A tyrosine on one helix of the target, a tail protein, sits in the middle of the binding site, with hydrophobic side chains beside it and mostly acidic ones farther out. Every structure here, and every effect on binding, comes out of a prediction model and has not been measured at the bench.

The target sequence is: MALFARTTVETVDFYSEMDPDVTVREVPVDENDPKKGTKKLKDIADGASRFKIGPLDVFLMAHIYDNASKLSGKQGSEEVGIETRMNATNIDAVRFGLRGLPDGFRNRQGQEIKYEVEKRSVNGREYTAVKDSVIDTLGLRLIAEMAEAIKELSEVSADEEKNSASA

The starting design, a helical minibinder of 83 residues, is: SDEARDRAELERARRAVSFFRWLLRLYRFFAARGQPAAPRIARDIGRVLRYMRRLAERNPVVRRRFEGRYEEAVAAFERAKRQ

Modelled complex:
């Protein structure tokens, strides 16, 4: 069995809708076909906080899913169970997908937050994980927004990986 | 207010779609390899699809904004199950 080559560890810029220097507009995906819906377009002003994010490979995504499923055993509603697992996967997506913080990034008390990481081995593969101390500074709304971007970026990488493996 | 409620429901729907896509990718990967995780993931996909349907049923703005997307998700999952 061949170990699939690592997907790209390419980073991309991420800007949050919560940033006062980021303006979000909804534009049609296709001006001639409204049924395709809209997408968000971000206009970035000088001074916007630039995060770096990167994709997750499928093995890491499986690990994140397995960890979230350990939240079983509660008898809440189906919706609560789904949301709990989504939130857990969002936190882990940021933990493994956040690749950089903005210069001079500060918490609400004005303290500078440093990008701090640790190495983790998952089924023989080494990954860089952001420390919980950094995660705790982001807040749930930013985590959810960022995780969505990381998951979308991972979807593109998955398509590239599938195409290369389908030969 | 109604605007805040609609925004929150739209965000829930967007997150559910994102989670569905993520689970479907995992399902395809593990199902193609006959892995025992695949049936478990398929069950969770079913739960997420029901959640997406419920969100659209209870909020007209969600229903309109996500028109057709639920059906596309169901079709994608059905195709993935057939391989």
């Amino acid at each position: 069995m061949a170990l699939f080559a690592r997907t790209t560890v390419e980073t991309v810029d991420f800007y949050s809708e919560m940033d006062p220097d980021v303006t979000v507009r909804e534009v049609p995906v296709d001006e001639n076909d409204p049924k395709k819906g809209t997408k968000k377009l971000k206009d970035i002003a000088d001074g916007a906080s630039r995060f770096k994010i990167g994709p997750l490979d499928v093995f890491l995504m499986a690990h994140i899913y397995d960890n979230a499923s350990k939240l079983s055993g509660k008898q809440g509603s189906e919706e609560v169970g789904i949301e709990t697992r989504m939130n857990a996967t969002n936190i882990d997506a940021v933990r493994f997908g956040l690749r950089g913080l903005p210069d001079g990034f500060r918490n609400r008390q004005g303290q500078e937050i440093k990008y701090e990481v640790e190495k983790r081995s998952v089924n023989g593969r080494e990954y860089t994980a952001v420390k919980d101390s950094v995660i705790d500074t982001l807040g749930l709304r930013l985590i959810a927004e960022m995780a969505e971007a990381i998951k979308e970026l991972s979807e593109v990488s998955a398509d590239e990986e599938k195409n290369s493996a389908s030969a | 207010s109604d605007e805040a409620r609609d925004r929150a429901e739209l965000e829930r729907a967007r997150r559910a779609v994102s989670f569905f896509r993520w689970l479907l990718r995992l399902y395809r990967f593990f199902a193609a390899r006959g892995q025992p995780a695949a049936p478990r993931i398929a069950r969770d996909i079913g739960r997420v699809l029901r959640y997406m349907r419920r969100l659209a049923e209870r909020n007209p703005v969600v229903r309109r904004r996500f028109e057709g997307r639920y059906e596309e998700a169901v079709a994608a999952f059905e195709r993935a199950k057939r391989q």

That tyrosine is the target's Y65, and the binder surrounds it with W22, L23 and L26 from its first helix and I41 and D44 from its second. Each round mutates the incumbent, the best binder so far, and is judged against it.

Round one changes F to A at position 19, F to V at position 30 and D to E at position 44. On the first helix, F19 rests on the target's M86 and F30 on its A62, while D44 hydrogen bonds to target Y65 and pairs with target R85. The variant is predicted to bind much more weakly. A19 still reaches M86, but V30 has no stable partner, and E44 keeps the salt bridge without the hydrogen bond. Removing two aromatic rings probably costs buried surface, though the three effects cannot be separated here.

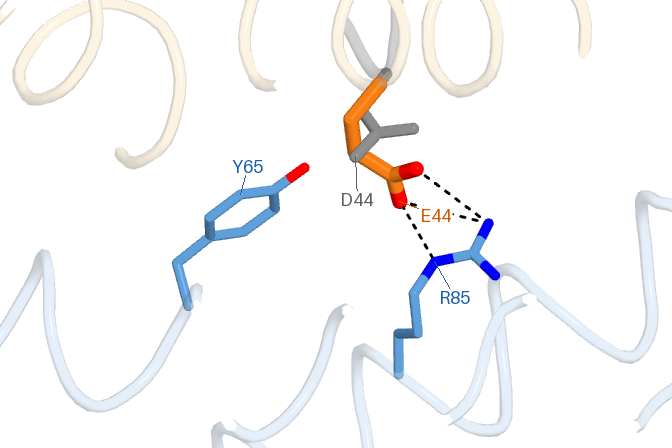
D to E at binder position 44, with the old side chain in gray, the new one in orange and target Y65 and R85 in blue. Only one of the repeated predictions is pictured each time, with dashes for its possible hydrogen bonds; a bond that most other predictions lack is treated as absent in the text.

Round two works along the first helix: E to M at position 11, L to S at position 26 and F to L at position 29. E11 lies near the like charge of target E148, L26 covers target M61, A62 and Y65, and F29 leans on target V58 and F59. Predicted binding is reduced. M11 finds no partner, S26 only grazes the leucine's patch, and L29 just brushes V58 and A62. Thinner hydrophobic packing likely outweighs any relief of charge repulsion.

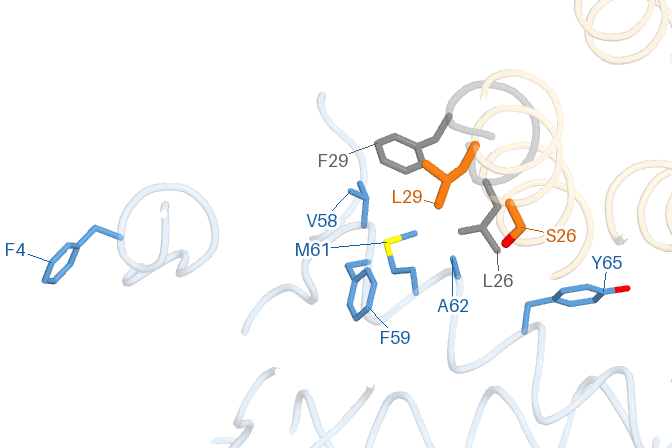
L to S at position 26 and F to L at position 29, facing target V58, F59, M61, A62 and Y65.

In round three the mutations are R to Q at position 12 and Y to D at position 51. R12, on the first helix, forms a salt bridge with target E83. Y51, on the second, hydrogen bonds to that same glutamate and lies across target E79 and I82. The result is a large predicted loss. Neither new residue holds on to the target, and the bridge from binder R50 to target E78 disappears too. Taking away E83's partners while adding a carboxylate plausibly suits this acidic stretch poorly.

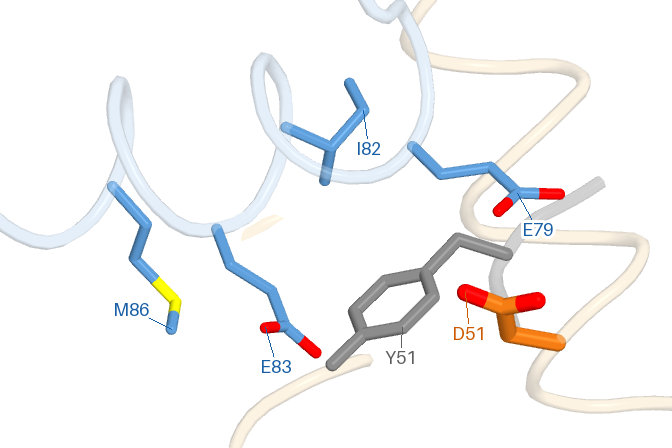
Y to D at position 51, beside target E79, I82, E83 and M86.

Round four tries L to M at position 26, over target M61, A62 and Y65, and R to W at position 47, where the second helix's arginine touches target E78 and I82 near the positive charge of target R85. This design is predicted to bind worse. M26 retains the leucine's neighbors, and W47 hydrogen bonds to E78 and lies against I82 and R85, so the contacts offer no clear explanation.

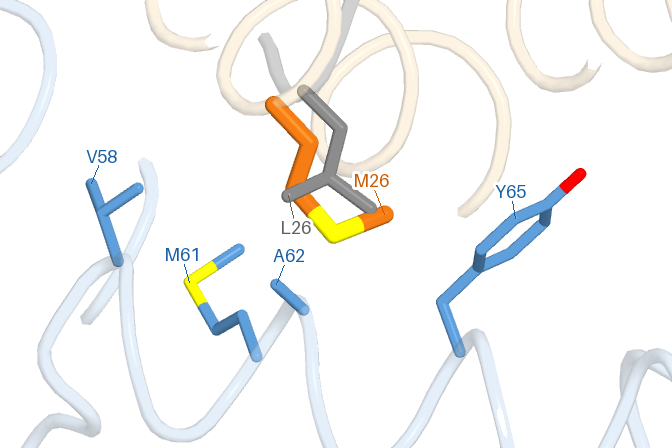
L to M at position 26, with target V58, M61, A62 and Y65.

Round five, still from the starting design, makes F to Y at position 29 and R to F at position 69. F29 sits on target V58 and F59, whereas R69, on the binder's fourth helix, has no lasting contact with the target. The pair is predicted to bind more tightly, and both mutations pass into the new incumbent. Y29 rests on V58, and F69 stays out of the interface. Elsewhere, binder R40 gains a backbone hydrogen bond with target Y65, and binder V48 and Y51 meet target I82 and M86, respectively. The second helix may be seating better, through either mutation or both.

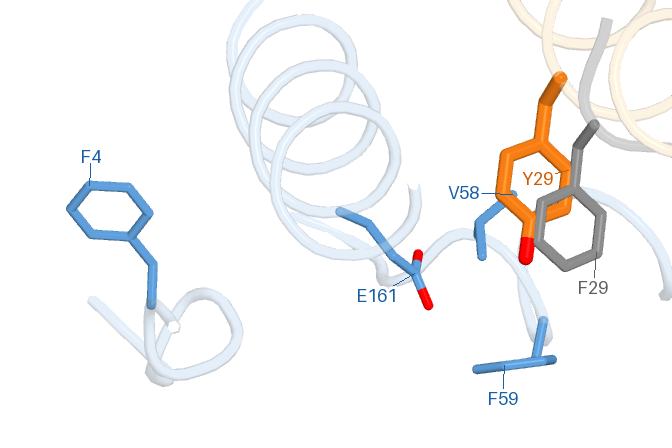
F to Y at position 29, near target F4, V58, F59 and E161.

Round six combines R to M at position 12, L to E at position 23 and V to I at position 48. The old residues, in that order, pair with target E83, flank target Y65 and touch target I82. Together the changes are predicted to destabilize the complex. M12 meets E83 without a salt bridge, E23 stays against Y65, and I48 hardly reaches I82. Binder R40 also loses its backbone hydrogen bond. The missing charge pair and a carboxylate pressed against an aromatic ring are both reasonable suspects.

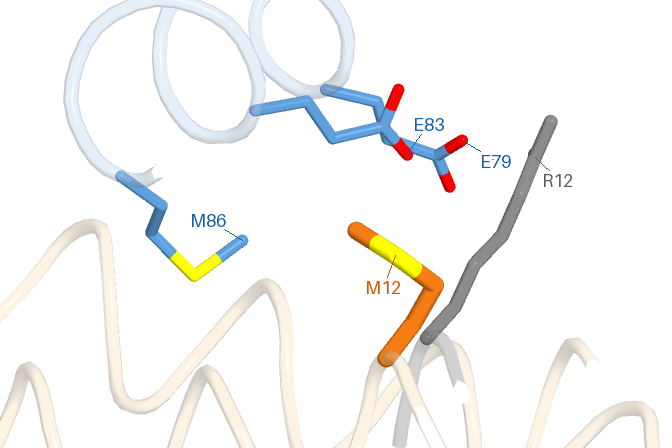
R to M at position 12, opposite target E79, E83 and M86.

Round seven brings Y to D at position 29, where the ring lies on target V58, and R to N at position 58, where the second helix's arginine pairs with target E79. Predicted binding is sharply reduced. D29 still touches the valine, but N58 makes no persistent contact. Aspartate is presumably poor cover for a hydrophobic patch, and asparagine has neither the reach nor the charge of arginine.

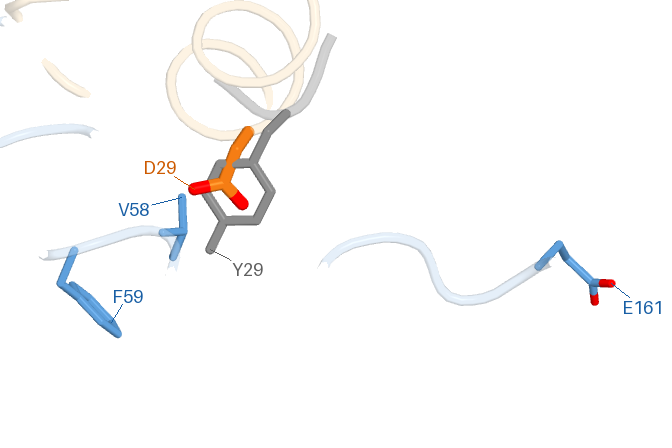
Y to D at position 29, with target V58, F59 and E161.

Round eight introduces L to R at position 23, R to F at position 50 and R to E at position 54. L23 borders target Y65, and both arginines reach from the second helix to pair with target E78. The design is predicted to bind far worse. It cannot be placed reliably on the target, so there are no new contacts to read. I suspect both the charge crowded beside Y65 and the replacement of attraction to E78 with repulsion.

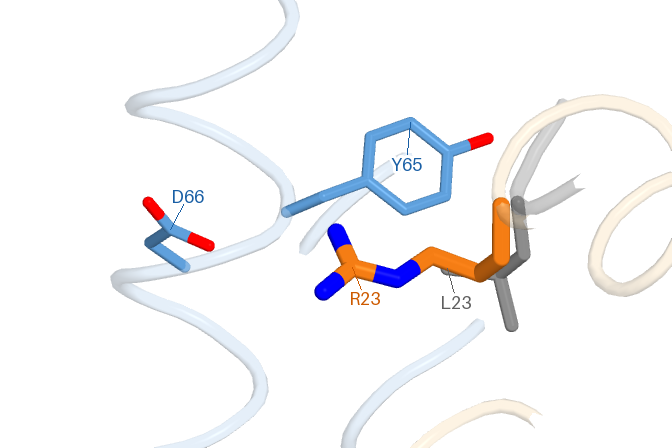
L to R at position 23, shown with target Y65 and D66.

Round nine pairs A to M at position 16 with D to I at position 44. A16, on the first helix, only skims target M86, while D44 links target Y65 and R85. The outcome is a predicted loss. M16 settles against target I82 and M86, and binder R25 gains a bridge to target E155, but I44 gives up the aspartate's partners and touches target S69 instead. The added contacts apparently do not repay the lost hydrogen bond and charge pair.

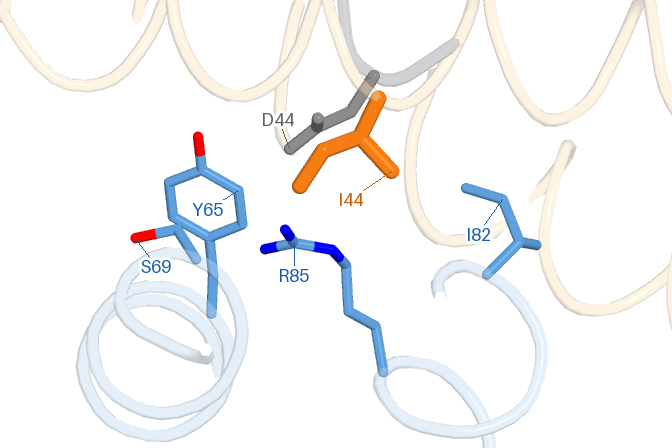
D to I at position 44, among target Y65, S69, I82 and R85.

Round ten makes R to E at position 21, in glancing contact with target E155, and R to Q at position 33, which has no regular partner on the target. With these first-helix changes the design is predicted to bind more weakly. E21 now puts a negative charge near E155, and binder R40 loses its backbone hydrogen bond with target Y65. Repulsion is the simplest reading, although Q33 may contribute.

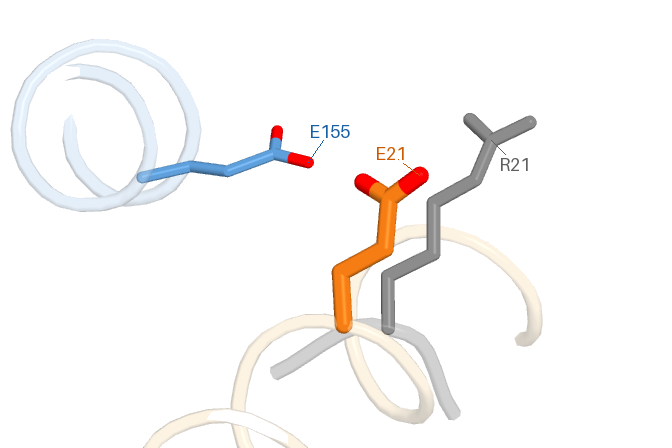
R to E at position 21, next to target E155.

Round eleven tests F to L at position 19 and R to Y at position 58. In the incumbent, F19 spans target M86 and T89, and R58 pairs with target E79. The mutations are predicted to destabilize the complex greatly. L19 keeps only M86, Y58 engages nothing consistently, and binder W22 trades target Y65 and T89 for target L56. Beyond the lost salt bridge, the ring at position 19 may be needed to hold its neighbor in place.

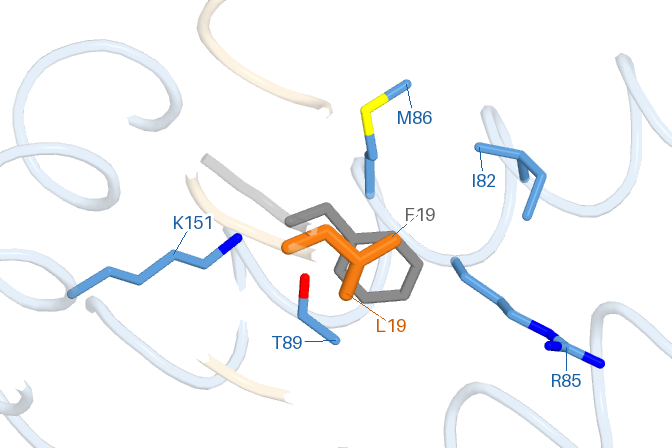
F to L at position 19, with target I82, R85, M86, T89 and K151.

Round twelve changes W to F at position 22, A to I at position 37 and I to L at position 41. W22 nestles among target M61, I64, Y65, T89 and K151. On the second helix, A37 has no settled contact and I41 touches Y65. Predicted binding is improved, and all three mutations join the incumbent. F22 keeps the tryptophan's partners except I64, both I37 and L41 lie against Y65, and binder F30 now reaches target V58. A more complete hydrophobic collar around the tyrosine is a likely cause, though no single mutation can claim it.

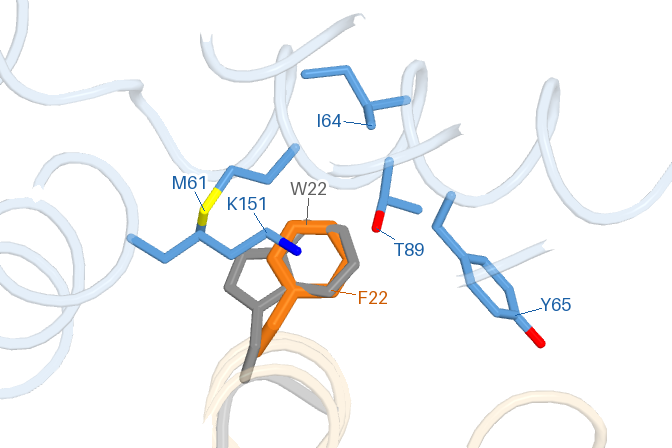
W to F at position 22, amid target M61, I64, Y65, T89 and K151.

Round thirteen alters three leucines that touch target Y65: L to V at position 23, L to K at position 26 and L to I at position 41. L26 also covers target M61 and A62. A large predicted loss follows. All three replacements still meet Y65, but K26 leaves M61 and A62, and binder I37 and R40 lose their hold on the tyrosine. Lysine on a nonpolar patch looks costly, and the two beta-branched residues may also distort the collar.

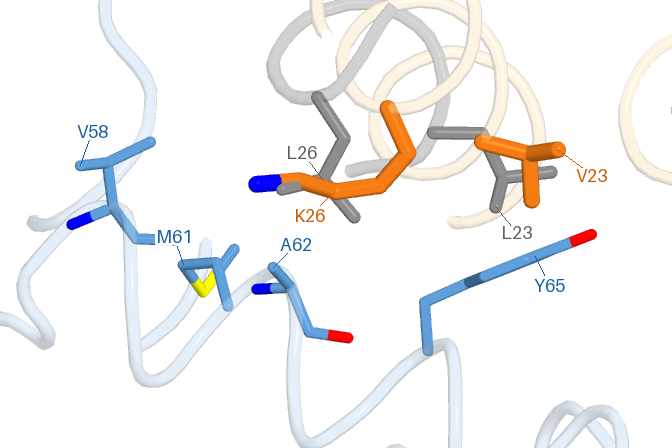
L to K at position 26 and L to V at position 23, against target V58, M61, A62 and Y65.

Round fourteen replaces two arginines, with R to Y at position 15 and R to A at position 47. R15, on the first helix, lies on target M86, and R47 touches target E78 close to target R85. The changes are predicted to stabilize the complex, and both are carried forward. Y15 lies along another target helix, on A144, E145 and E148. A47 fits against target E78 and I82, and binder V48 regains its contact with I82. The benefit could come from the new aromatic packing, from removing a positive charge near R85, or from both.

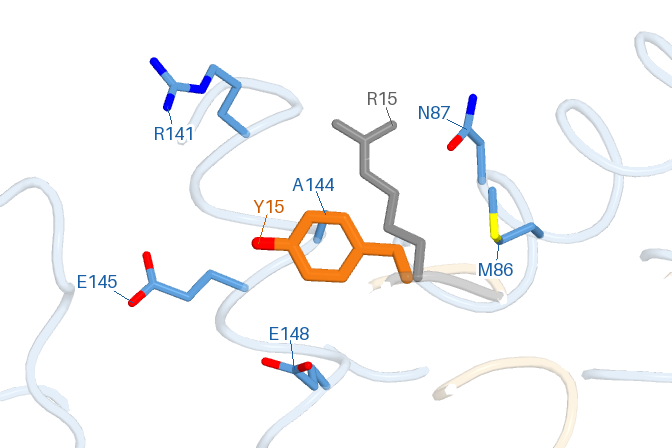
R to Y at position 15, with target M86, R141, A144, E145 and E148.

Round fifteen makes R to K at position 12, the partner of target E83, and D to E at position 44, the partner of target Y65 and R85. Predicted binding is essentially unchanged, and the incumbent stays. Both salt bridges and the hydrogen bond from position 44 survive, although binder L26, I37 and R40 lose contacts with Y65. Preserving the charges seems to be enough here, which suggests that the loss in round one owed more to the phenylalanines than to E44.

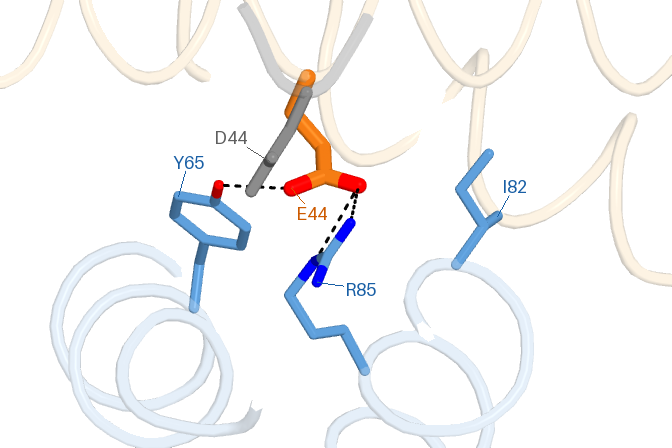
D to E at position 44, beside target Y65, I82 and R85.

The best design overall is the one from round fourteen, which is predicted to bind far more tightly than the start. Its new residues are Y15, F22, Y29, I37, L41, A47 and F69.

Its sequence is: SDEARDRAELERARYAVSFFRFLLRLYRYFAARGQPIAPRLARDIGAVLRYMRRLAERNPVVRRRFEGFYEEAVAAFERAKRQ

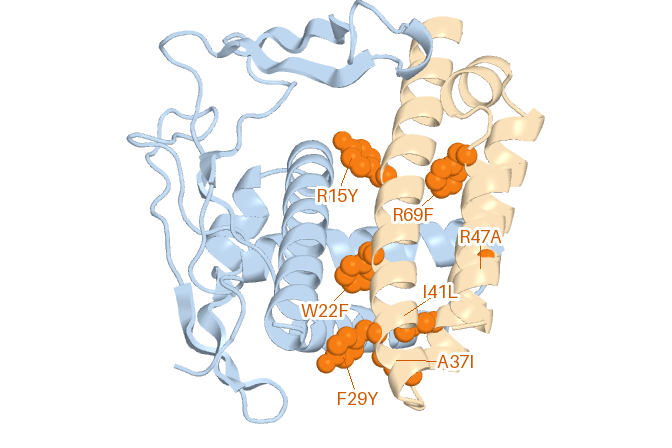
The final complex, with the target in pale blue, the binder in pale orange and the side chains that differ from the start as orange spheres.

For this target, the predictions favor enclosing Y65 with hydrophobic side chains at binder positions 22, 23, 26, 37 and 41, plus an aspartate or glutamate at 44 to link it to target R85. Aromatic rings extend that core: position 19 on target M86 and T89, positions 29 and 30 on the patch formed by target V58, F59 and A62, and position 15 along target A144 to E148. A tyrosine at 51 supplies both packing and a hydrogen bond to target E83.

Around the core, the predictions favor positive side chains facing the target's acids, with binder position 12 opposite E83, 40 opposite D66, 50 and 54 opposite E78, and 58 opposite E79. Position 47, close to target R85, appears well served by a small neutral residue. They disfavor charged or small polar residues at 23, 26 and 29, smaller side chains in place of the rings at 19 and 30, a hydrophobic residue at 44, and carboxylates at 21, 51 or 54, where the target is already negative. Since the mutations always come in groups, each preference is an inference from designs that change several things at once.